# Minibinder interface with a Bacteroidota transcription elongation factor

The target was a transcription elongation factor from Bacteroidota, or possibly one domain of it.

Target sequence: MIKNQLYKKCLDILNQQLEKYQNEIALVKEALEGENSPSEEDDGGKGEMLNELEKYARYVETTEKTKEQLKRIDVSQEHQVVANGSLVETEKNFFFITVALGKLDIDDNKNYYSISTDAPIYAHLKGKKAGDSFAFNNMNYKIVNVY

Starting binder sequence: SILRQIFRGLRPLNPSALLVVVQLLRRAMKARTGKEKREVIRQAKEEKKKFEKAGDTALASALQLIIEFVQSQ

Folding the sequences together gives this model.
């Protein structure tokens, strides 16, 4: 089922992001522990390393929260009406209504986008059905199917 | 340096705990008044107790180093 493939792709992206950010934290910690770490007299170097640690720690925390949000969304149910956990097929592309990850690289011929219910376009999708149309950012969309 | 001592051996990587340490350390380095220093120390002691209760001795030690840094200023 395509929704299961999309869900797994979203998890893979989030897990890859977690690994990347945790590796960046480890690199900054190694720099702080090494002989080349900034001294107290090098305010710029100390500030930059603390900023990097804070930045990547926030990225890990945000990524973990997004992963938790995804796990709470039931994608196993078929939908007739656009809602959280649905897959919306339009004439142009697909919107997977789960978490905000943007374009998913899953098919060369079809464009799948993972968006959350907080996305501006979702205000126009919410509650719609197959056959409905809407406009967003000077583009016209027609909903072909909801899954 | 104090940064090296604080971050030496911190494991495992817990982003929420790391954020607490970094934010308190930043405040400790910027504290200038006695009131600011007392507030940093108070909060660091509070967080240290939480880490001790959780069995996270490395993070508790990091917070103790922050307390000693502020007290030495």
């Amino acid at each position: 089922m395509i929704k299961n493939q999309l869900y797994k792709k979203c998890l893979d992206i989030l897990n890859q992001q977690l690994e990347k950010y945790q590796n960046e934290i480890a690199l900054v910690k190694e720099a702080l522990e090494g002989e080349n770490s900034p001294s107290e007299e090098d305010d710029g170097g100390k500030g930059e390393m603390l900023n990097e640690l804070e930045k990547y720690a926030r990225y890990v925390e945000t990524t973990e929260k997004t992963k938790e949000q995804l796990k709470r969304i039931d994608v196993s149910q078929e939908h007739q009406v656009v809602a959280n956990g649905s897959l919306v097929e339009t004439e142009k592309n697909f919107f997977f209504i789960t978490v905000a990850l943007g374009k998913l690289d899953i098919d060369d011929n079809k464009n799948y986008y993972s968006i959350s219910t907080d996305a501006p376009i979702y205000a126009h999708l919410k509650g719609k059905k197959a056959g409905d149309s809407f406009a967003f950012n000077n583009m016209n969309y027609k909903i072909v199917n909801v899954y | 340096s104090i940064l090296r001592q604080i971050f030496r051996g911190l494991r495992p990587l817990n982003p929420s705990a790391l954020l607490v340490v970094v934010q308190l350390l930043r405040r400790a380095m910027k504290a200038r008044t006695g009131k600011e220093k007392r507030e940093v120390i108070r909060q660091a002691k509070e967080e240290k107790k939480k880490f001790e209760k959780a069995g996270d001795t490395a993070l508790a030690s990091a917070l103790q180093l922050i307390i000693e840094f502020v007290q030495s200023q």

All structures and all gains or losses in binding were computed predictions, and none was checked by experiment.

## Helix 2 and the binder's N-terminus

The first variant, Leu19Ile in binder helix 2, came out ahead of the starting design in the prediction. The starting binder could not be placed reliably on the target, whereas Ile19 rested against target Ala57 and Arg58. Isoleucine branches closer to the backbone than leucine, which may suit a surface formed by alanine and the aliphatic part of arginine. This variant became the template, the design on which further substitutions were made.

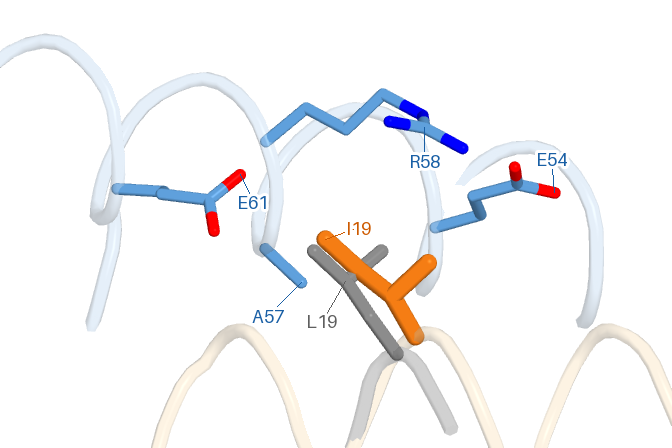
Leu19Ile, with the old side chain in gray, the new one in orange, and target Glu54, Ala57, Arg58 and Glu61 in blue. These views use one predicted model apiece and draw its polar contacts as dashes; only those that persist from model to model count as bonds in the text.

Arg4Gln, in helix 1, left predicted binding about the same. Arg4 lay against target Glu33, and glutamine kept that contact while adding a hydrogen bond to the Glu33 backbone. The new bond may have offset the loss of a positive charge beside an acidic residue. The template kept Arg4.

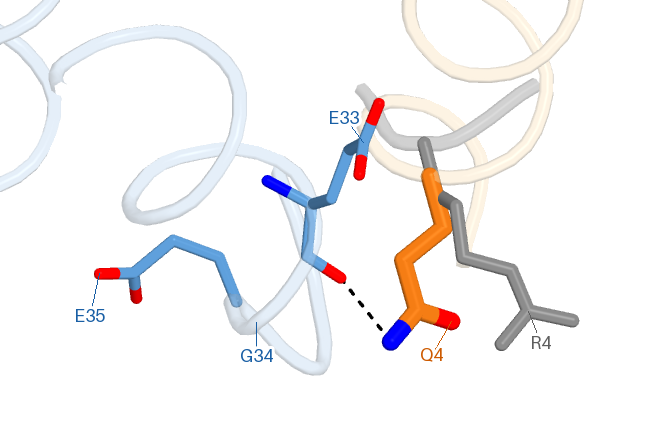
Arg4Gln beside target Glu33, Gly34 and Glu35.

At the binder's N-terminus, Ser1Tyr was predicted to diminish binding. Serine only grazed target Glu35 and Pro38, and with tyrosine the binder had no dependable placement. Such light contacts do not readily explain the loss, and the substitution was dropped.

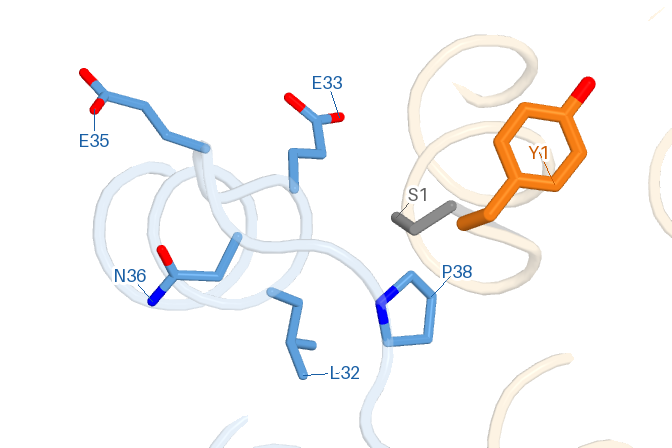
Ser1Tyr with target Leu32, Glu33, Glu35, Asn36 and Pro38.

## The first turns of helix 2

Ile19Met came out behind the template in the prediction. Isoleucine had fitted against target Ala57 and Arg58, but methionine left the binding mode uncertain. Both are hydrophobic, so shape probably mattered: a long, flexible chain may hold this spot less well than a compact, branched one.

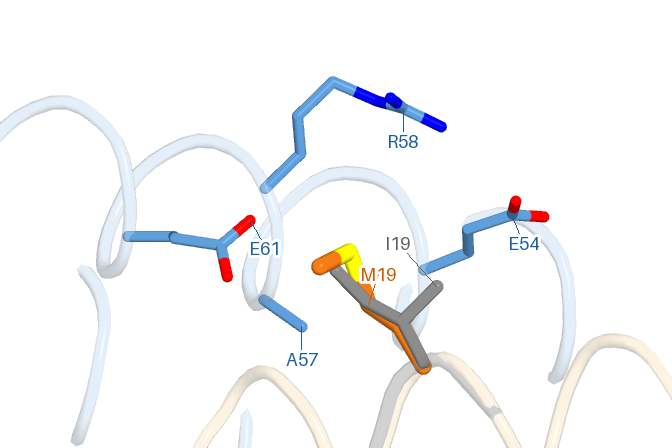
Ile19Met with target Glu54, Ala57, Arg58 and Glu61.

Leu18Gly was expected to hurt binding severely. Leu18 sat on a hydrophobic patch made of target Ile25, Leu53 and Ala57, and no reliable complex emerged without it. Glycine has no side chain to cover such a patch and also tends to destabilize helices, so either effect could have contributed.

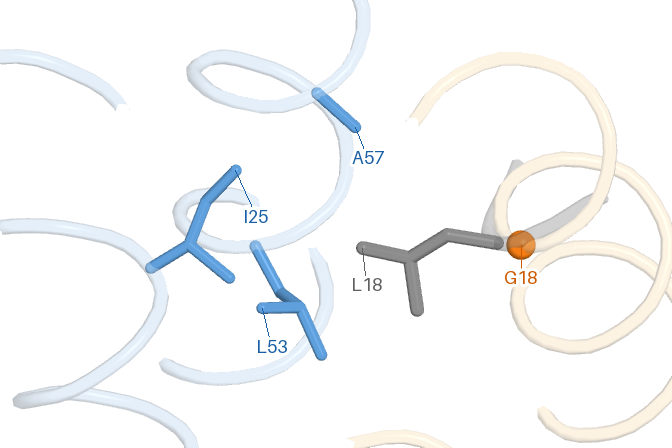
Leu18Gly laid onto the earlier design's pose, with target Ile25, Leu53 and Ala57.

With Ser16Lys, the prediction stayed roughly level. The serine hydrogen bond to target Glu61 gave way to lysine lying against the same residue. A positive charge near the glutamate may have made up for the lost bond, although no salt bridge was modelled. Ser16 stayed in the template.

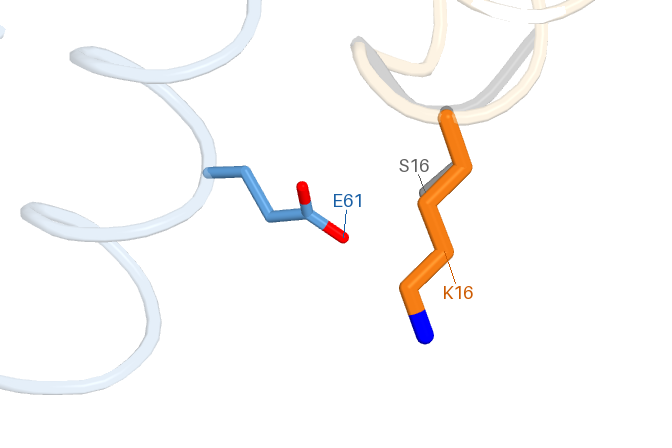
Ser16Lys next to target Glu61.

Ile19Ala fell far behind in the prediction. The isoleucine had reached target Ala57 and Arg58, while the alanine variant could not be positioned with any certainty. Alanine is favorable in helices, so the likelier cause was that a lone methyl group offered too little surface for packing.

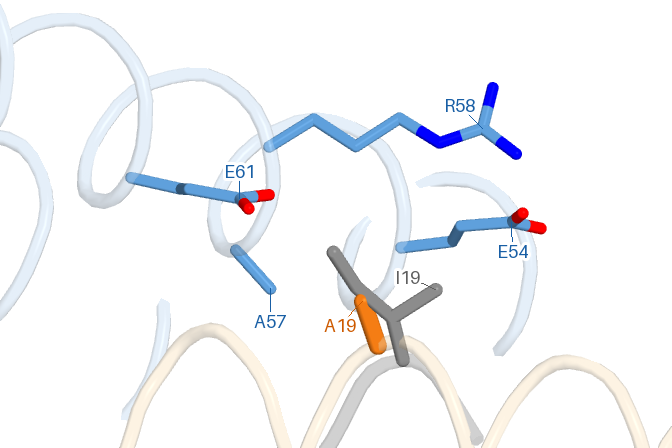
Ile19Ala with target Glu54, Ala57, Arg58 and Glu61.

Ile19Arg was predicted to diminish binding sharply. The nonpolar contact with target Ala57 and Arg58 was replaced by no well-defined arrangement. Target glutamates lie nearby, but a long cationic side chain may have been both too bulky for the site and repelled by Arg58.

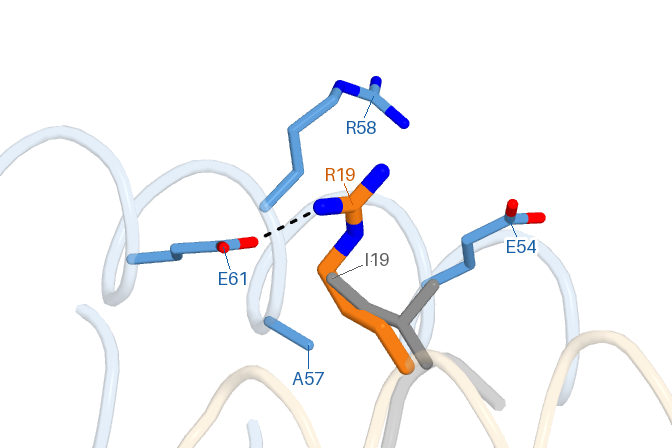
Ile19Arg shown with target Glu54, Ala57, Arg58 and Glu61.

Pro15Tyr, at the start of helix 2, made little difference to predicted binding. Proline touched target Ala57, Val60 and Glu61, while tyrosine kept Val60 and reached across to target Gln22 and Ile25. Meanwhile, binder Ser16 lost its hydrogen bond to Glu61, and binder Leu18 lost contact with Ala57. Gains and losses appeared to cancel, and Pro15 was retained.

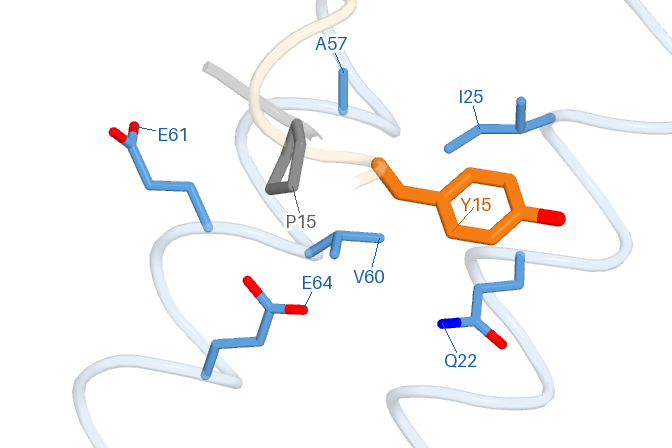
Pro15Tyr among target Gln22, Ile25, Ala57, Val60, Glu61 and Glu64.

The prediction put Leu18Trp behind the template. Where leucine had nestled against target Ile25, Leu53 and Ala57, tryptophan left the complex poorly defined. Taken with the glycine variant, this suggested that the patch suits a medium-sized hydrophobic side chain and has too little room for an indole ring.

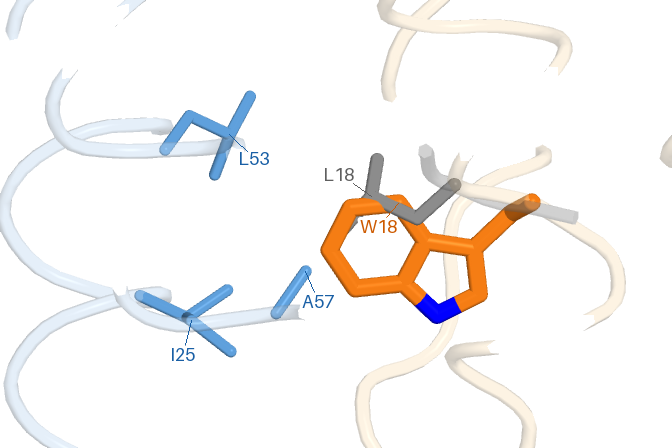
Leu18Trp with target Ile25, Leu53 and Ala57.

Pro15Lys was expected to hurt binding greatly. Proline's contacts with target Ala57, Val60 and Glu61 gave way to an uncertain placement. Because tyrosine had been tolerated, the loss of proline alone was an unlikely explanation. More plausibly, a charged group suited the nonpolar surface around Val60 poorly, despite the neighboring glutamates.

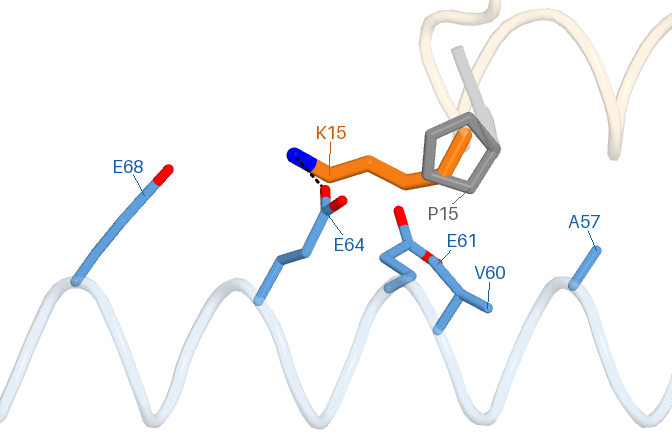
Pro15Lys with target Ala57, Val60, Glu61, Glu64 and Glu68.

## Contacts around target Glu33 and Leu50

Arg8Lys, in helix 1, was expected neither to help nor to hurt appreciably. Each side chain only brushed target Glu33, and binder Phe7 picked up a contact with target Lys29 in the variant. The result was consistent with a swap that preserved charge at a lightly engaged position. Arg8 remained.

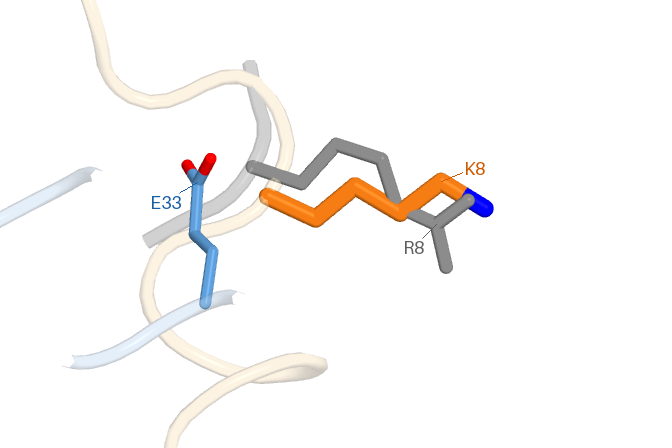
Arg8Lys near target Glu33.

In helix 2, Leu25Asp came out far behind in the prediction. Leu25 had leaned on target Leu50, and the aspartate variant found no trustworthy position. A carboxylate is costly to remove from water and gets no polar partner from a leucine side chain, which probably accounted for much of the loss.

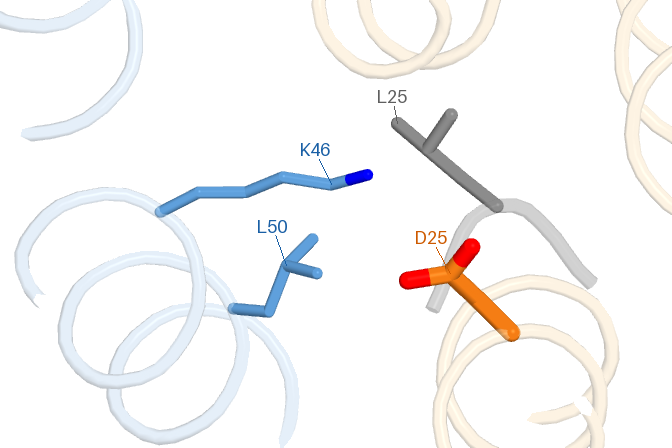
Leu25Asp with target Lys46 and Leu50.

Arg26Asn finished about even with the template in the prediction. Arginine formed hydrogen bonds to the target's Leu50 backbone and to Asn51, along with a salt bridge to Glu54. Asparagine simply rested on Leu50, while binder Gln23 gained contact with Glu54. The arginine's polar network thus seemed replaceable by packing, but the substitution was not carried forward.

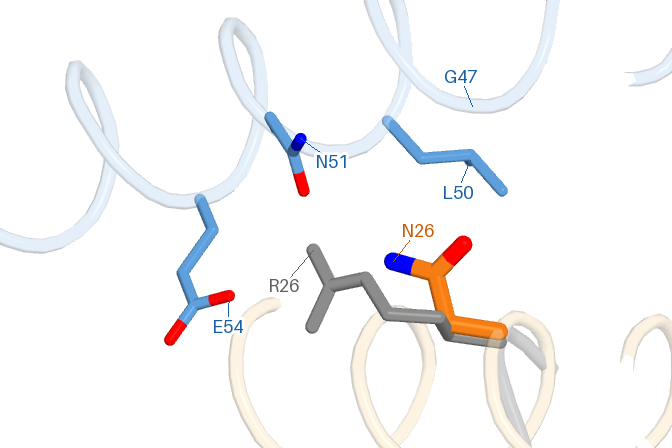
Arg26Asn with target Gly47, Leu50, Asn51 and Glu54.

Arg26Lys was predicted to boost binding. Lysine preserved the hydrogen bond to target Asn51 and the salt bridge to Glu54, and it lay against Leu50 instead of bonding to its backbone. It may have benefited from combining the packing seen with asparagine and the charge pairing seen with arginine. The template now carried Ile19 and Lys26.

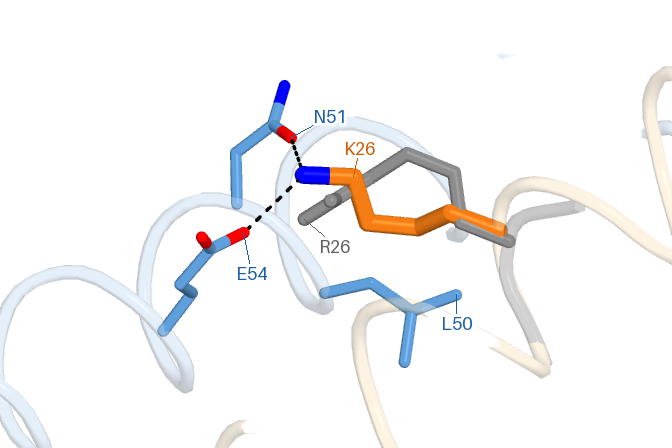
Arg26Lys with target Leu50, Asn51 and Glu54.

## The surface around target Arg58 and Glu61

Ile19Val came out behind this new template in the prediction. Valine still met target Ala57 and Arg58, and binder Val22 gained a contact with target Glu54, so the contacts alone did not explain the drop. Valine shares isoleucine's branching but has one carbon fewer, and it may have held the binder in place while filling the site less completely.

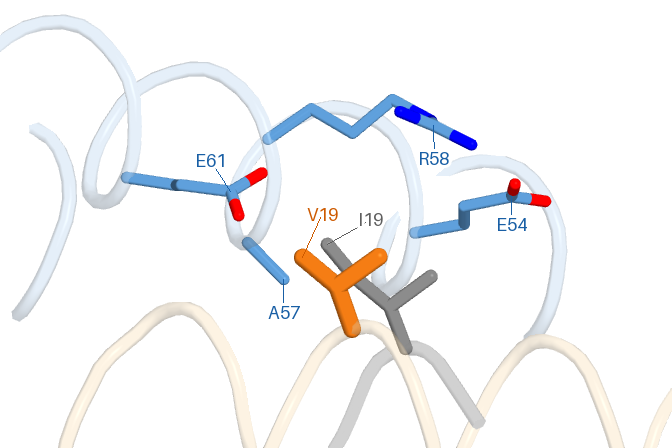
Ile19Val with target Glu54, Ala57, Arg58 and Glu61.

Ser16Met was expected to hurt binding. Like lysine before it, methionine exchanged the hydrogen bond to target Glu61 for simple contact with that residue. Unlike lysine, it brought no complementary charge, which may be why this exchange carried a cost. The template was unchanged.

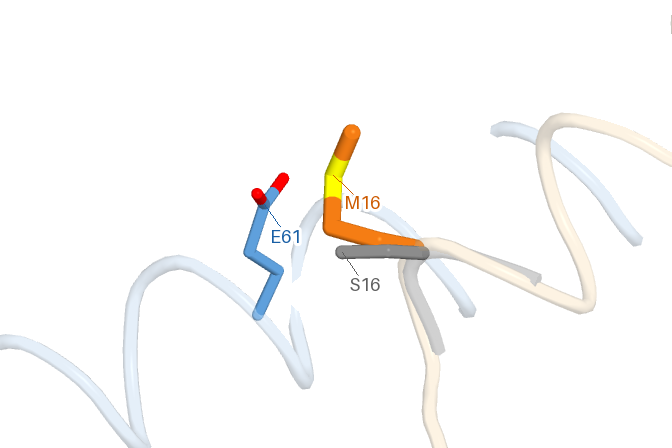
Ser16Met next to target Glu61.

## Helices 1 and 4

Ile2Trp, in helix 1, had essentially no effect on predicted binding. Ile2 made no lasting contact with the target, whereas tryptophan reached target Pro38. Around target Glu33, binder Ser1 gained a hydrogen bond to the backbone, Arg4 traded its bond to that backbone for a salt bridge, and Phe7 made contact while leaving target Leu50. This rearrangement apparently brought no net benefit, and Ile2 was kept.

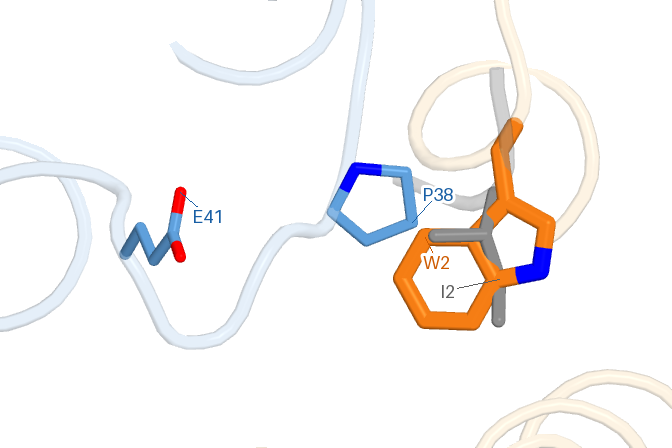
Ile2Trp with target Pro38 and Glu41.

Leu59Ala, in binder helix 4, was predicted to boost binding greatly. Neither residue touched the target consistently, but the binder shifted its position. Binder Arg11 and Leu13 gained backbone hydrogen bonds to target Lys29, and Phe7 came against target Lys46. Binder Leu3 left Lys46, and Arg4 lost both its packing and its hydrogen bond with target Glu33. The effect was presumably indirect, perhaps because a smaller side chain let the binder's helices settle differently. The substitution joined the template.

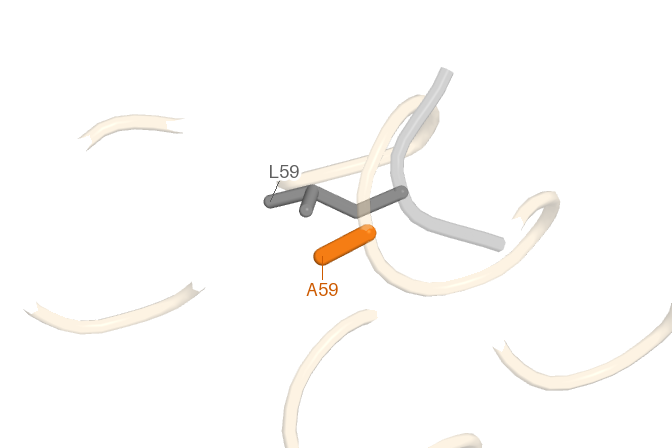
Leu59Ala, with no target residue close enough to be drawn.

## The assembled interface

The best design overall combined Leu19Ile, Arg26Lys and Leu59Ala. It came out far ahead of the starting binder in the prediction, with a well-defined modelled interface.

Final binder sequence: SILRQIFRGLRPLNPSALIVVVQLLKRAMKARTGKEKREVIRQAKEEKKKFEKAGDTAAASALQLIIEFVQSQ

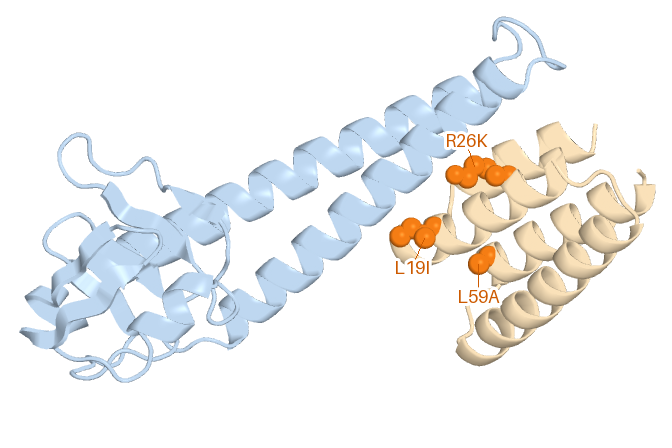
The whole final complex, with the target in pale blue, the binder in pale orange and the side chains that differ from the start as orange spheres.

## What the target wanted from a binder

The predictions favored a closely fitted nonpolar face on binder helix 2. In the final model, Pro15 met target Ala57 and Val60, Leu18 met Lys29, Leu53 and Ala57, and Ile19 met Ala57, Arg58 and Glu61. Binder Val22 and Leu25 covered target Leu50. Position 19 preferred isoleucine to every alternative tried, position 18 preferred leucine to either extreme of size, and position 15 accepted proline or tyrosine.

Beside that face, the predictions favored polar partners for the target's glutamates: serine or lysine at binder position 16 for Glu61, and lysine at 26 for Glu54 and nearby Asn51. Binder Gln23 also bonded to Glu54. Phe7, Arg8, Arg11 and Leu13 engaged the target around Lys29 to Glu33, though the substitutions tried at positions 2, 4 and 8 changed little. Away from the contact surface, alanine was strongly preferred to leucine at binder position 59.

The changes most worth avoiding, according to the predictions, were adding charge to the nonpolar face (Lys15, Arg19, Asp25) and stripping away its side chains (Gly18, Ala19). Smaller but clear penalties came with a different hydrophobic shape at 18 or 19, methionine at 16 and tyrosine at 1.